Target: probable GTP-binding protein EngB from Alphaproteobacteria.

Target sequence: MGAVSLQQLPEPDRTEIAFAGRSNVGKSSLINALTRQNNLARASGEPGRTRELNFFNVDDTDLRIVDLPGYGYAKAPKDVVEKWTRLTRNFLRGRVNLKRVYLLIDSRHGLKTVDEKIMDVFDEAAVSYQIVLTKTDKIKPPAVKRITEETLQAIMKRPAAFPRVVATTSAKGDGIDVLRAEIAALLPEF

Starting minibinder sequence: MVTLEELKEKYGERFENVASALRAKLNIDITDEKIELLAKFFERIKGKSPSLKEAIDFFKEIRRV

The two are predicted to dock like this:
């Protein structure tokens, strides 16, 4: 389901996690690897609009995944970024069933200013978020270690940042088991 | 009774990933009962990567003991 406004949101009847990231960071590939589903279909709802929230129930579980729209690239129009921030801030406010946002960062580039502004939104909303480095197969192991340490240092004093960074590859599946285990730990007993 | 060290030797990195998540989220020590559940879980998945559903079901089960 794509949600353009808050009136279109599903009931807060299950645990939610969200995925955020710049366009082309590998978000769809990561979601598919986590769920082992190719071509994951949207939940019911109107056909796609640009910059919409997509909700996917994970079959036979109490988990729902929220796929946030990509929030930027090198020269995103200002009004697109502002609309993204407004939609996301409004979604985050009072979404009590949202347990964590996974913020995907391309390991080849690391954190950029736009990412830091998005983290400010999460911090201000007091929404737990965790950094996931993507495309770590595109850089050498020493560079993976370096960017992981640099990223951890950059978020160390952020109040809502979870203090672990996960390095992943969607193609090889590295780090996916860690991420699945950490997601599973977020769900309540009932 | 299986021990934590025996599970580490048999299942390696995959065991450590799950154990780390348990410690971080549950903020508790791994008891003998939880060790037995871990052993059953890893036998059920036969050393393969668990699906998200399998991980979720396991964490629900382990919280009950």
């Amino acid at each position: 389901m794509g949600a353009v406004s808050l009136q279109q949101l599903p009931e807060p009847d299950r645990t939610e996690i969200a995925f955020a990231g710049r366009s082309n960071v590998g978000k769809s590939s990561l979601i598919n690897a986590l769920t082992r589903q190719n071509n994951l279909a949207r939940a019911s709802g109107e056909p796609g609009r640009t910059r919409e929230l997509n909700f996917f129930n994970v079959d036979d579980t109490d988990l729902r995944i929220v796929d946030l729209p990509g929030y930027g690239y090198a020269k995103a129009p200002k009004d697109v970024v502002e609309k993204w921030t407004r939609l996301t801030r409004n979604f985050l406010r009072g979404r009590v069933n949202l347990k964590r946002v996974y913020l995907l960062i391309d390991s080849r580039h690391g954190l950029k200013t736009v990412d830091e502004k998005i983290m400010d939104v999460f911090d201000e909303a007091a929404v737990s978020y965790q950094i996931v480095l993507t495309k770590t197969d595109k850089i050498k192991p020493p560079a993976v270690k370096r960017i992981t340490e640099e990223t951890l240092q950059a978020i160390m004093k952020r109040p809502a940042a979870f203090p672990r960074v996960v390095a992943t590859t969607s193609a090889k599946g590295d780090g996916i088991d860690v991420l699945r285990a950490e997601i599973a730990a977020l769900l309540p007993e009932f | 009774m299986v021990t934590l060290e025996e599970l580490k030797e048999k299942y390696g990195e995959r065991f450590e990933n799950v154990a780390s998540a348990l410690r971080a989220k549950l903020n508790i020590d791994i008891t003998d009962e939880k060790i037995e559940l871990l052993a059953k879980f890893f036998e059920r998945i036969k050393g393969k990567s668990p699906s998200l559903k399998e991980a979720i079901d396991f964490f629900k089960e382990i919280r009950r003991v």

All structures and effects on binding described here come from computational prediction, not laboratory measurement.

## Round 1

Q: Is the P50A variant predicted to bind the target less well than its parent, the starting design?

A: Yes, less well. Binder P50 lies in a loop, where its backbone hydrogen-bonds to target R180. With alanine, the binder cannot be placed reliably. Proline's rigid ring may help hold the loop in shape. The parent stays.

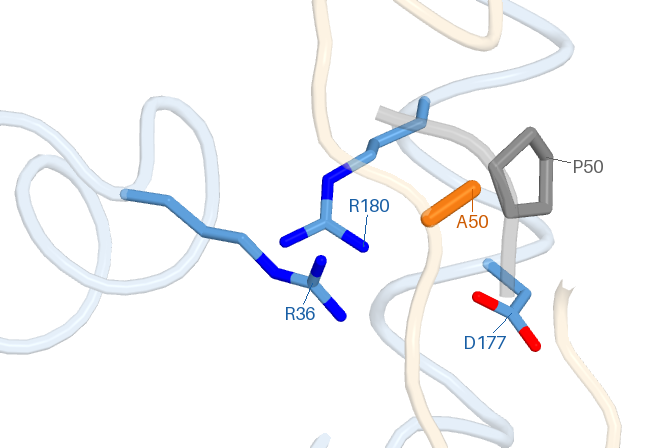
Binder P50A near target R36, D177 and R180, with the old side chain gray, the new one orange and target residues blue. Each close-up shows one of several predicted models, with close polar atoms joined by dashes; the description keeps to bonds found in a majority of the models.

## Round 2

Q: What is the predicted impact of A21Q+L52Y+K53P+F59Y on binding strength?

A: It decreases. In the parent, A21 in helix 2 touches target A181. In binder helix 4, L52 nestles against target V58, L63, R180 and I183, K53 against target D60 and T61, and F59 against target A184 and A185. The variant has no dependable docking position and is dropped. Crowding or a proline-disturbed helix could be responsible, but no single substitution can be blamed.

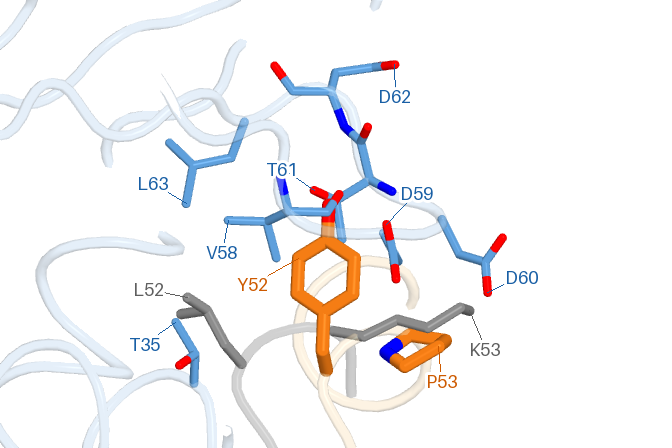
L52Y and K53P overlaid on the parent's pose, near target V58, D60, T61 and L63.

## Round 3

Q: Does P50S reduce the binder's modelled hold on the target?

A: No, the hold is about the same, and the parent stays. Serine keeps the loop's backbone hydrogen bond to target R180 and adds one from its side chain. Elsewhere, binder L52 gains a backbone bond with target L34, while binder S49 loses its bond to target D177. Serine's hydroxyl may make up for the missing proline ring in a way alanine cannot.

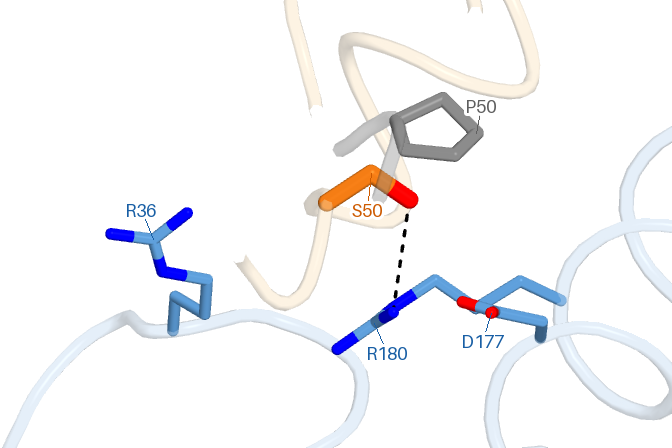
P50S beside target R36, D177 and R180.

## Round 4

Q: How does predicted binding shift, if at all, with K60R?

A: It hardly shifts. Binder K60, in helix 4, forms a salt bridge with target D62. Arginine preserves that charge pairing, hydrogen-bonds to the backbone of target P188 and leans on target E189. The extra contacts bring no clear benefit, so lysine remains.

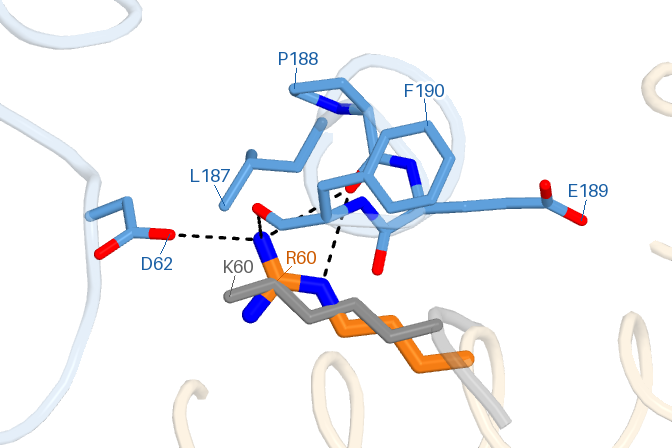
K60R with target D62, P188 and E189.

## Round 5

Q: Is the R64W variant expected to bind less well than the parent?

A: Yes, less well. Binder R64, near the end of helix 4, only grazes target F190. Tryptophan swaps a flexible, charged side chain for a bulky aromatic one, and the binder's placement becomes uncertain. So faint an original contact does not explain the loss. Arginine is kept.

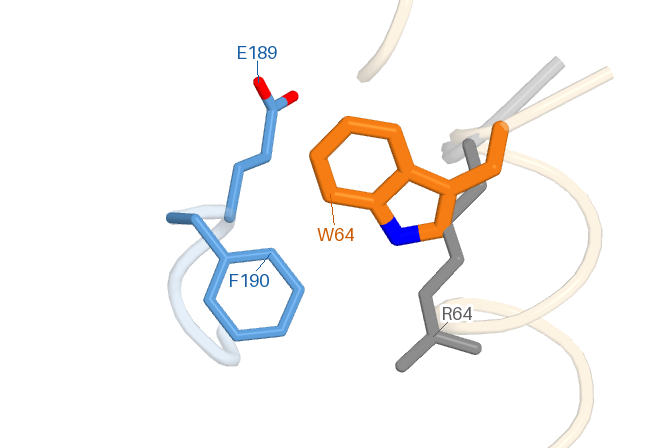
R64W near target E189 and F190.

## Round 6

Q: What impact does S51H have on computed binding strength?

A: It is essentially unaffected. Binder S51, in the loop before helix 4, just brushes target R36 and R180. Histidine rests against R36 and hydrogen-bonds to the backbone of target T35. The binder also shifts, gaining contacts through helix 2 while its L52 leaves target I183 and its I56 leaves target L63. Gains and losses seem to cancel, and the parent stays.

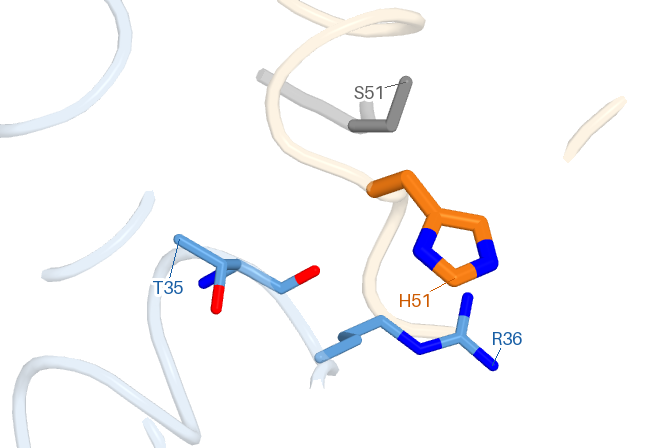
S51H next to target T35 and R36.

## Round 7

Q: Does S49R loosen the binder's predicted hold?

A: Yes, the hold is reduced. Binder S49, in the same loop, hydrogen-bonds to target R36, D177 and R180, and its backbone also bonds to R36. With arginine, no trustworthy arrangement of the complex emerges. A long, positive side chain probably sits poorly beside two target arginines. The substitution is discarded.

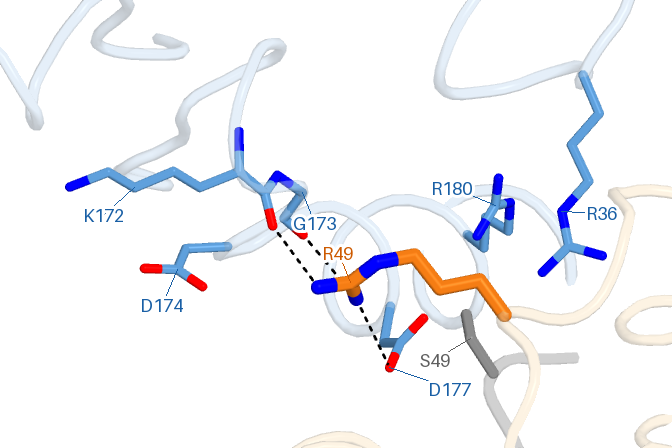
S49R among target R36, D177 and R180.

## Round 8

Q: Which way, if any, does modelled binding move with A55F?

A: It moves upward. Binder A55, in helix 4, scarcely reaches target R180 and A184. Phenylalanine lies against D177, R180 and A181 on the target helix. Its broad ring probably fills space that alanine leaves empty, covering the nonpolar parts of those residues. This variant becomes the parent.

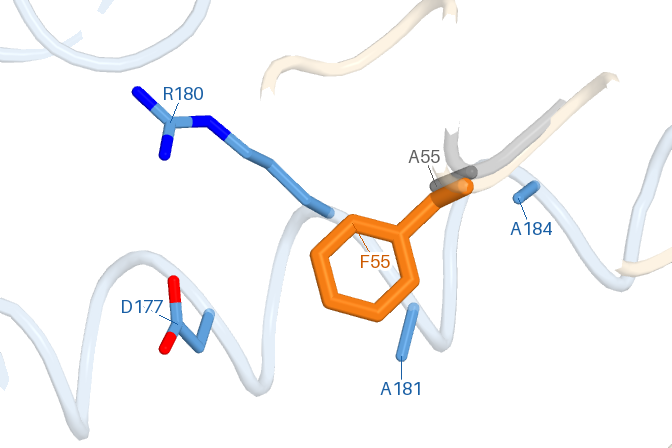
A55F facing target D177, R180, A181 and A184.

## Round 9

Q: Is the F59V variant predicted to bind less well than the parent?

A: No, it binds better in the model. Binder F59, a turn along helix 4 from F55, covers target A181, A184 and A185, whereas valine touches only A184. In helix 2, binder L22 now reaches target A181, and binder N17 leaves target V178. With a ring already at position 55, a smaller neighbor may let the helices settle more comfortably. F59V is carried forward.

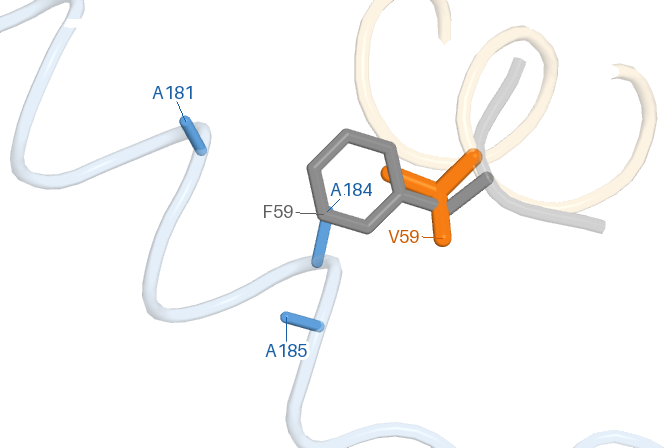
F59V opposite target A181, A184 and A185.

## Round 10

Q: How does F55K affect predicted binding strength?

A: It decreases sharply. The binder gives up the ring that covers target D177, R180 and A181, and no convincing complex is found. Although lysine could in principle pair with D177, it lacks a flat nonpolar face and would bring a positive charge close to R180. The parent stays.

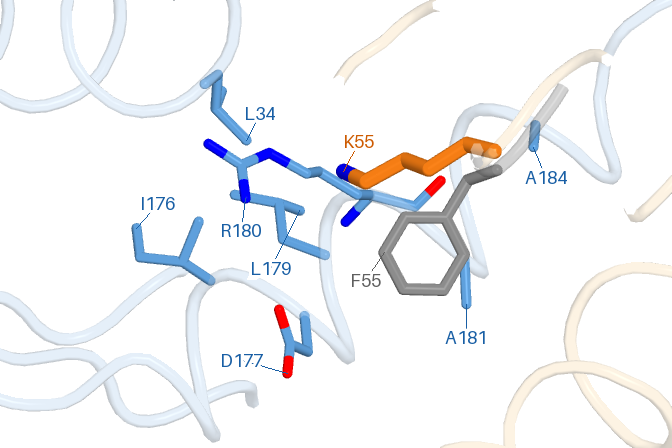
F55K superimposed on the parent's pose, near target D177, R180 and A181.

## Round 11

Q: Is F55Q expected to reduce the binder's hold on the target?

A: Yes, the hold is reduced, though less severely than with lysine. Glutamine still meets target R180 and A181 but loses phenylalanine's contact with D177. Together, the alanine, lysine and glutamine results suggest that this position rewards a large hydrophobic surface. F55 is retained.

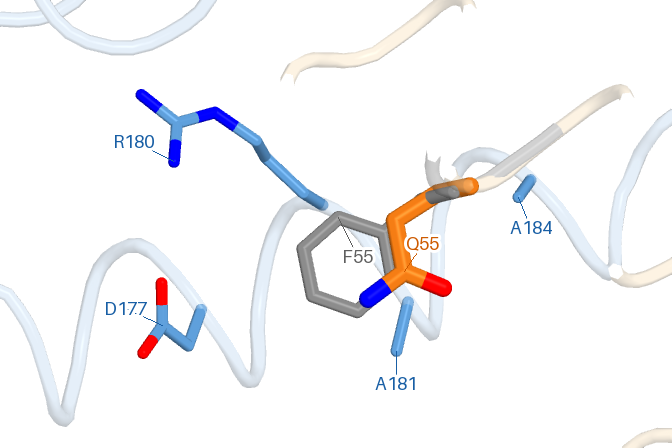
F55Q alongside target D177, R180 and A181.

## Round 12

Q: How does computed binding shift, if at all, with L52K?

A: It shifts steeply downward. In the parent, L52 sits early in helix 4, tucked among target L34, V58, L63, R180 and I183. With lysine, the model cannot settle on a binding position. Burying a charge in this mostly hydrophobic pocket, beside an arginine, is probably costly. Leucine stays.

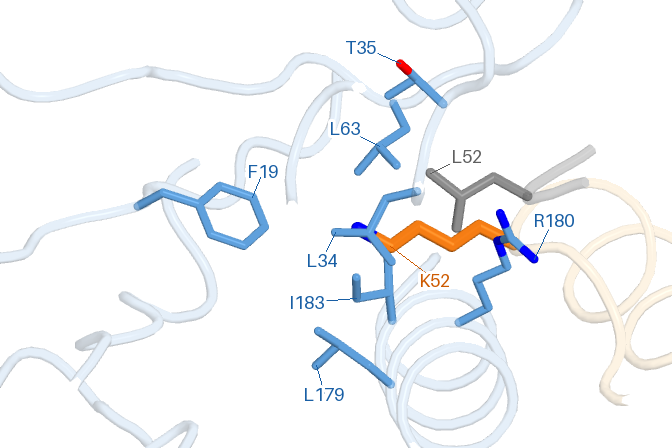
L52K laid onto the parent's pose, with target L34, L63, R180 and I183.

## Round 13

Q: Is the S49D variant expected to bind less well than the parent?

A: No, it is expected to bind better. Aspartate keeps the loop's backbone hydrogen bond to target R36 and replaces serine's hydrogen bond to target R180 with a salt bridge. Binder L52 also gains a backbone bond with target L34, and binder I56 contacts target L63. The new charge lies near target D177, but attraction to R180 apparently outweighs that repulsion, consistent with the S49R result. This variant is the new parent.

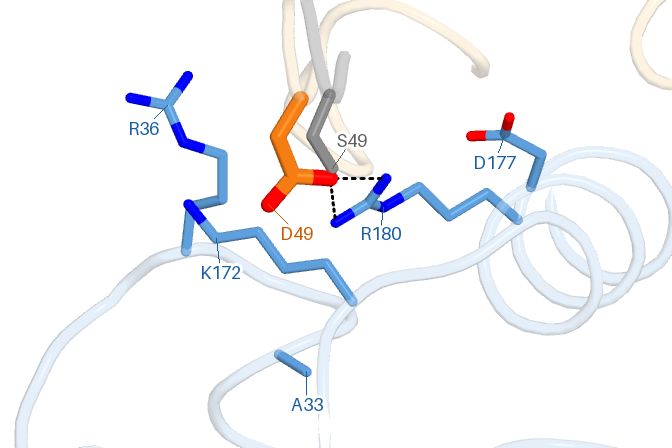
S49D with target R36, D177 and R180.

## Round 14

Q: What is the impact of A24Y on modelled binding strength?

A: It falls sharply. Neither alanine nor tyrosine at this position in binder helix 2 makes a lasting contact with the target, so the contacts offer no explanation. The bulky ring might disturb the binder's own structure, but that is conjecture. The parent is kept.

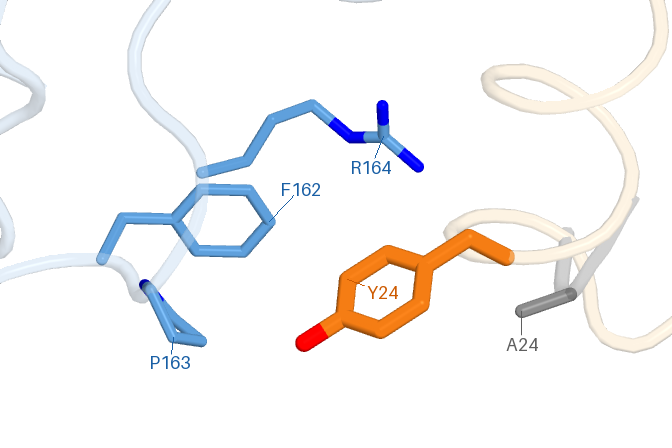
A24Y with target F162, P163 and R164.

## Round 15

Q: Does K53E weaken the binder's predicted hold?

A: Yes, the hold is weaker. Binder K53, in helix 4, rests on D60 and T61 in a target loop. Glutamate still touches T61 but puts a negative charge near D60. Repulsion is the likely cause, and lysine remains.

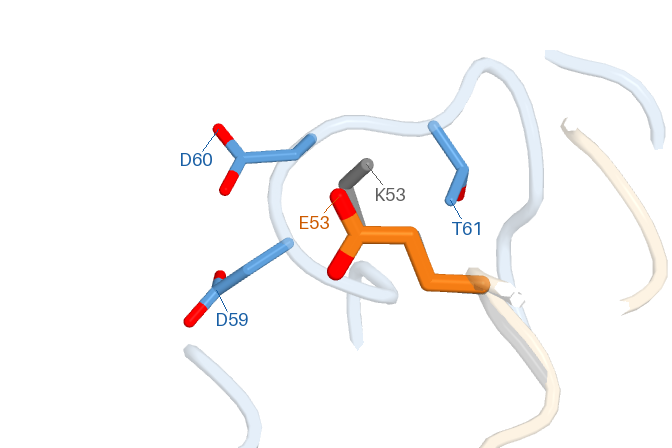
K53E facing target D59, D60 and T61.

## Round 16

Q: Does I56L shift predicted binding, and in which direction?

A: It shifts downward. Binder I56, in helix 4, fits against target T61, L63, A184 and L187. Leucine keeps these contacts except L63, and binder L52 loses target I183. Helix 2 also trades contacts, with binder K25 gaining a salt bridge to target E182. Both side chains are hydrophobic and equal in size, so isoleucine's branching probably fits better. The parent stays.

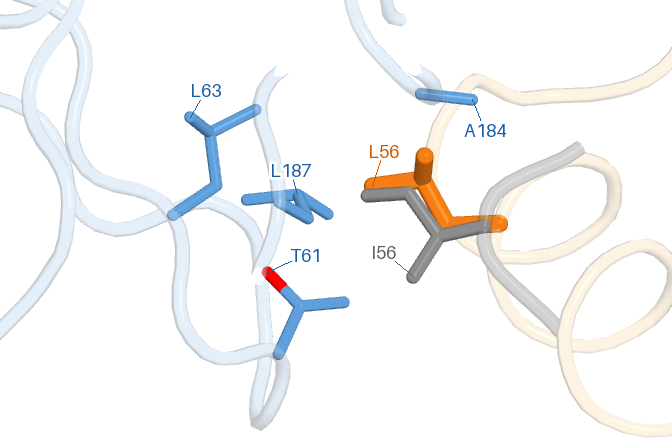
I56L among target T61, L63, A184 and L187.

## Round 17

Q: Is the E13K+S20E+K25A+D29N variant predicted to bind less well than the parent?

A: No, it binds better in the model and becomes the parent. In binder helix 2, E13 sits near the like-charged target D174, while K13 has no persistent partner. Position 20 only skims target R164, before and after. K25 lies on target A185; alanine merely grazes E182 and A185, and binder L26 now meets A185. Loop position 29 makes no stable target contact in either form. The contacts that binder L52 and I56 gained in round 13 disappear. Relieved repulsion or room for L26 could help, but no substitution is tested alone.

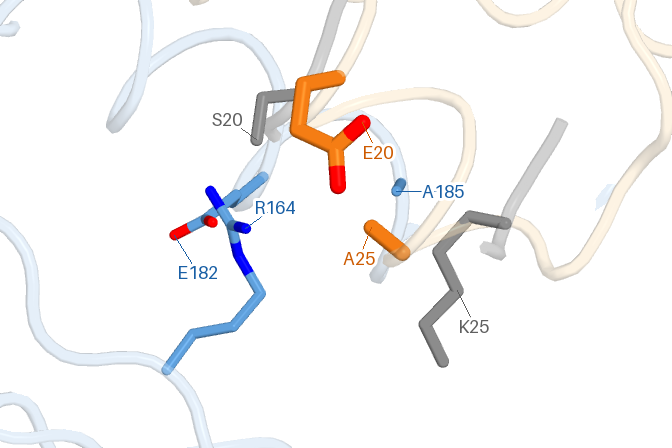
K25A and S20E near target R164, E182 and A185, with the earlier binder laid onto the new pose.

## Round 18

Q: What does A19K do to computed binding strength?

A: It decreases. Position 19, in binder helix 2, has no consistent contact with the target as either alanine or lysine, so the interface does not account for the change. The parent stays.

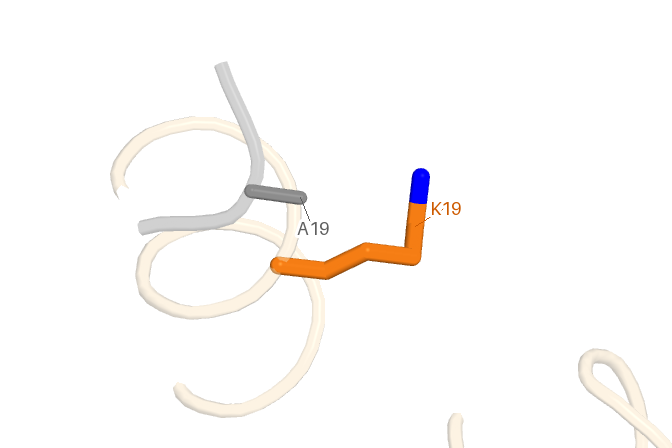
A19K, with no target residue near enough to be drawn.

## What the predictions favor

The best design comes from round 17 and carries E13K+S20E+K25A+D29N+S49D+A55F+F59V. It is predicted to bind far better than the starting design, with a confidently modelled interface.

Final sequence: MVTLEELKEKYGKRFENVAEALRAALNINITDEKIELLAKFFERIKGKDPSLKEFIDFVKEIRRV

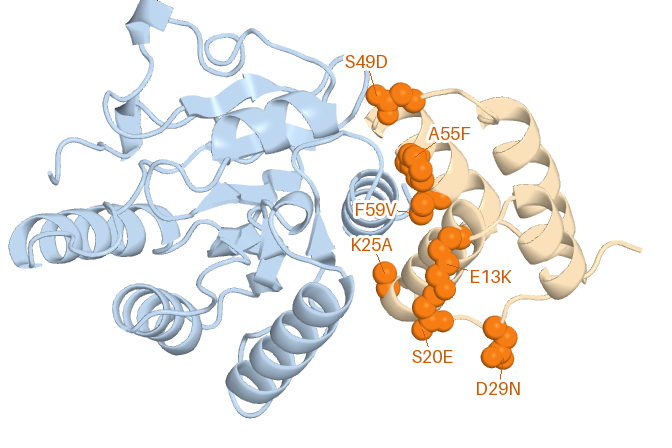
The final complex, with the target pale blue, the binder pale orange and side chains that differ from the start as orange spheres.

The predictions favor a binder that covers the target helix from D177 to A185 and reaches the neighboring loops. Binder helix 4 supplies the hydrophobic core: leucine at 52 for the pocket around target V58 and I183, phenylalanine at 55 over target D177, R180 and A181, and isoleucine at 56 against target T61, A184 and L187. With F55 present, compact valine is preferred to phenylalanine at 59. Binder V18, A21, L22 and L26 add nonpolar contacts from helix 2.

Around this core, the models favor aspartate at binder position 49 to pair with target R180, proline or serine at 50, and lysine at 53 beside target D60. Binder R14 forms a salt bridge with target D177, and binder R63 hydrogen-bonds to the backbone of target A185 and L187, though neither is varied here.

The predictions argue against positive charge at binder positions 49, 52 and 55, negative charge at 53, alanine at 50, glutamine at 55 and leucine at 56. They also disfavor A19K, A24Y and R64W, so a position with little target contact is not necessarily free to change.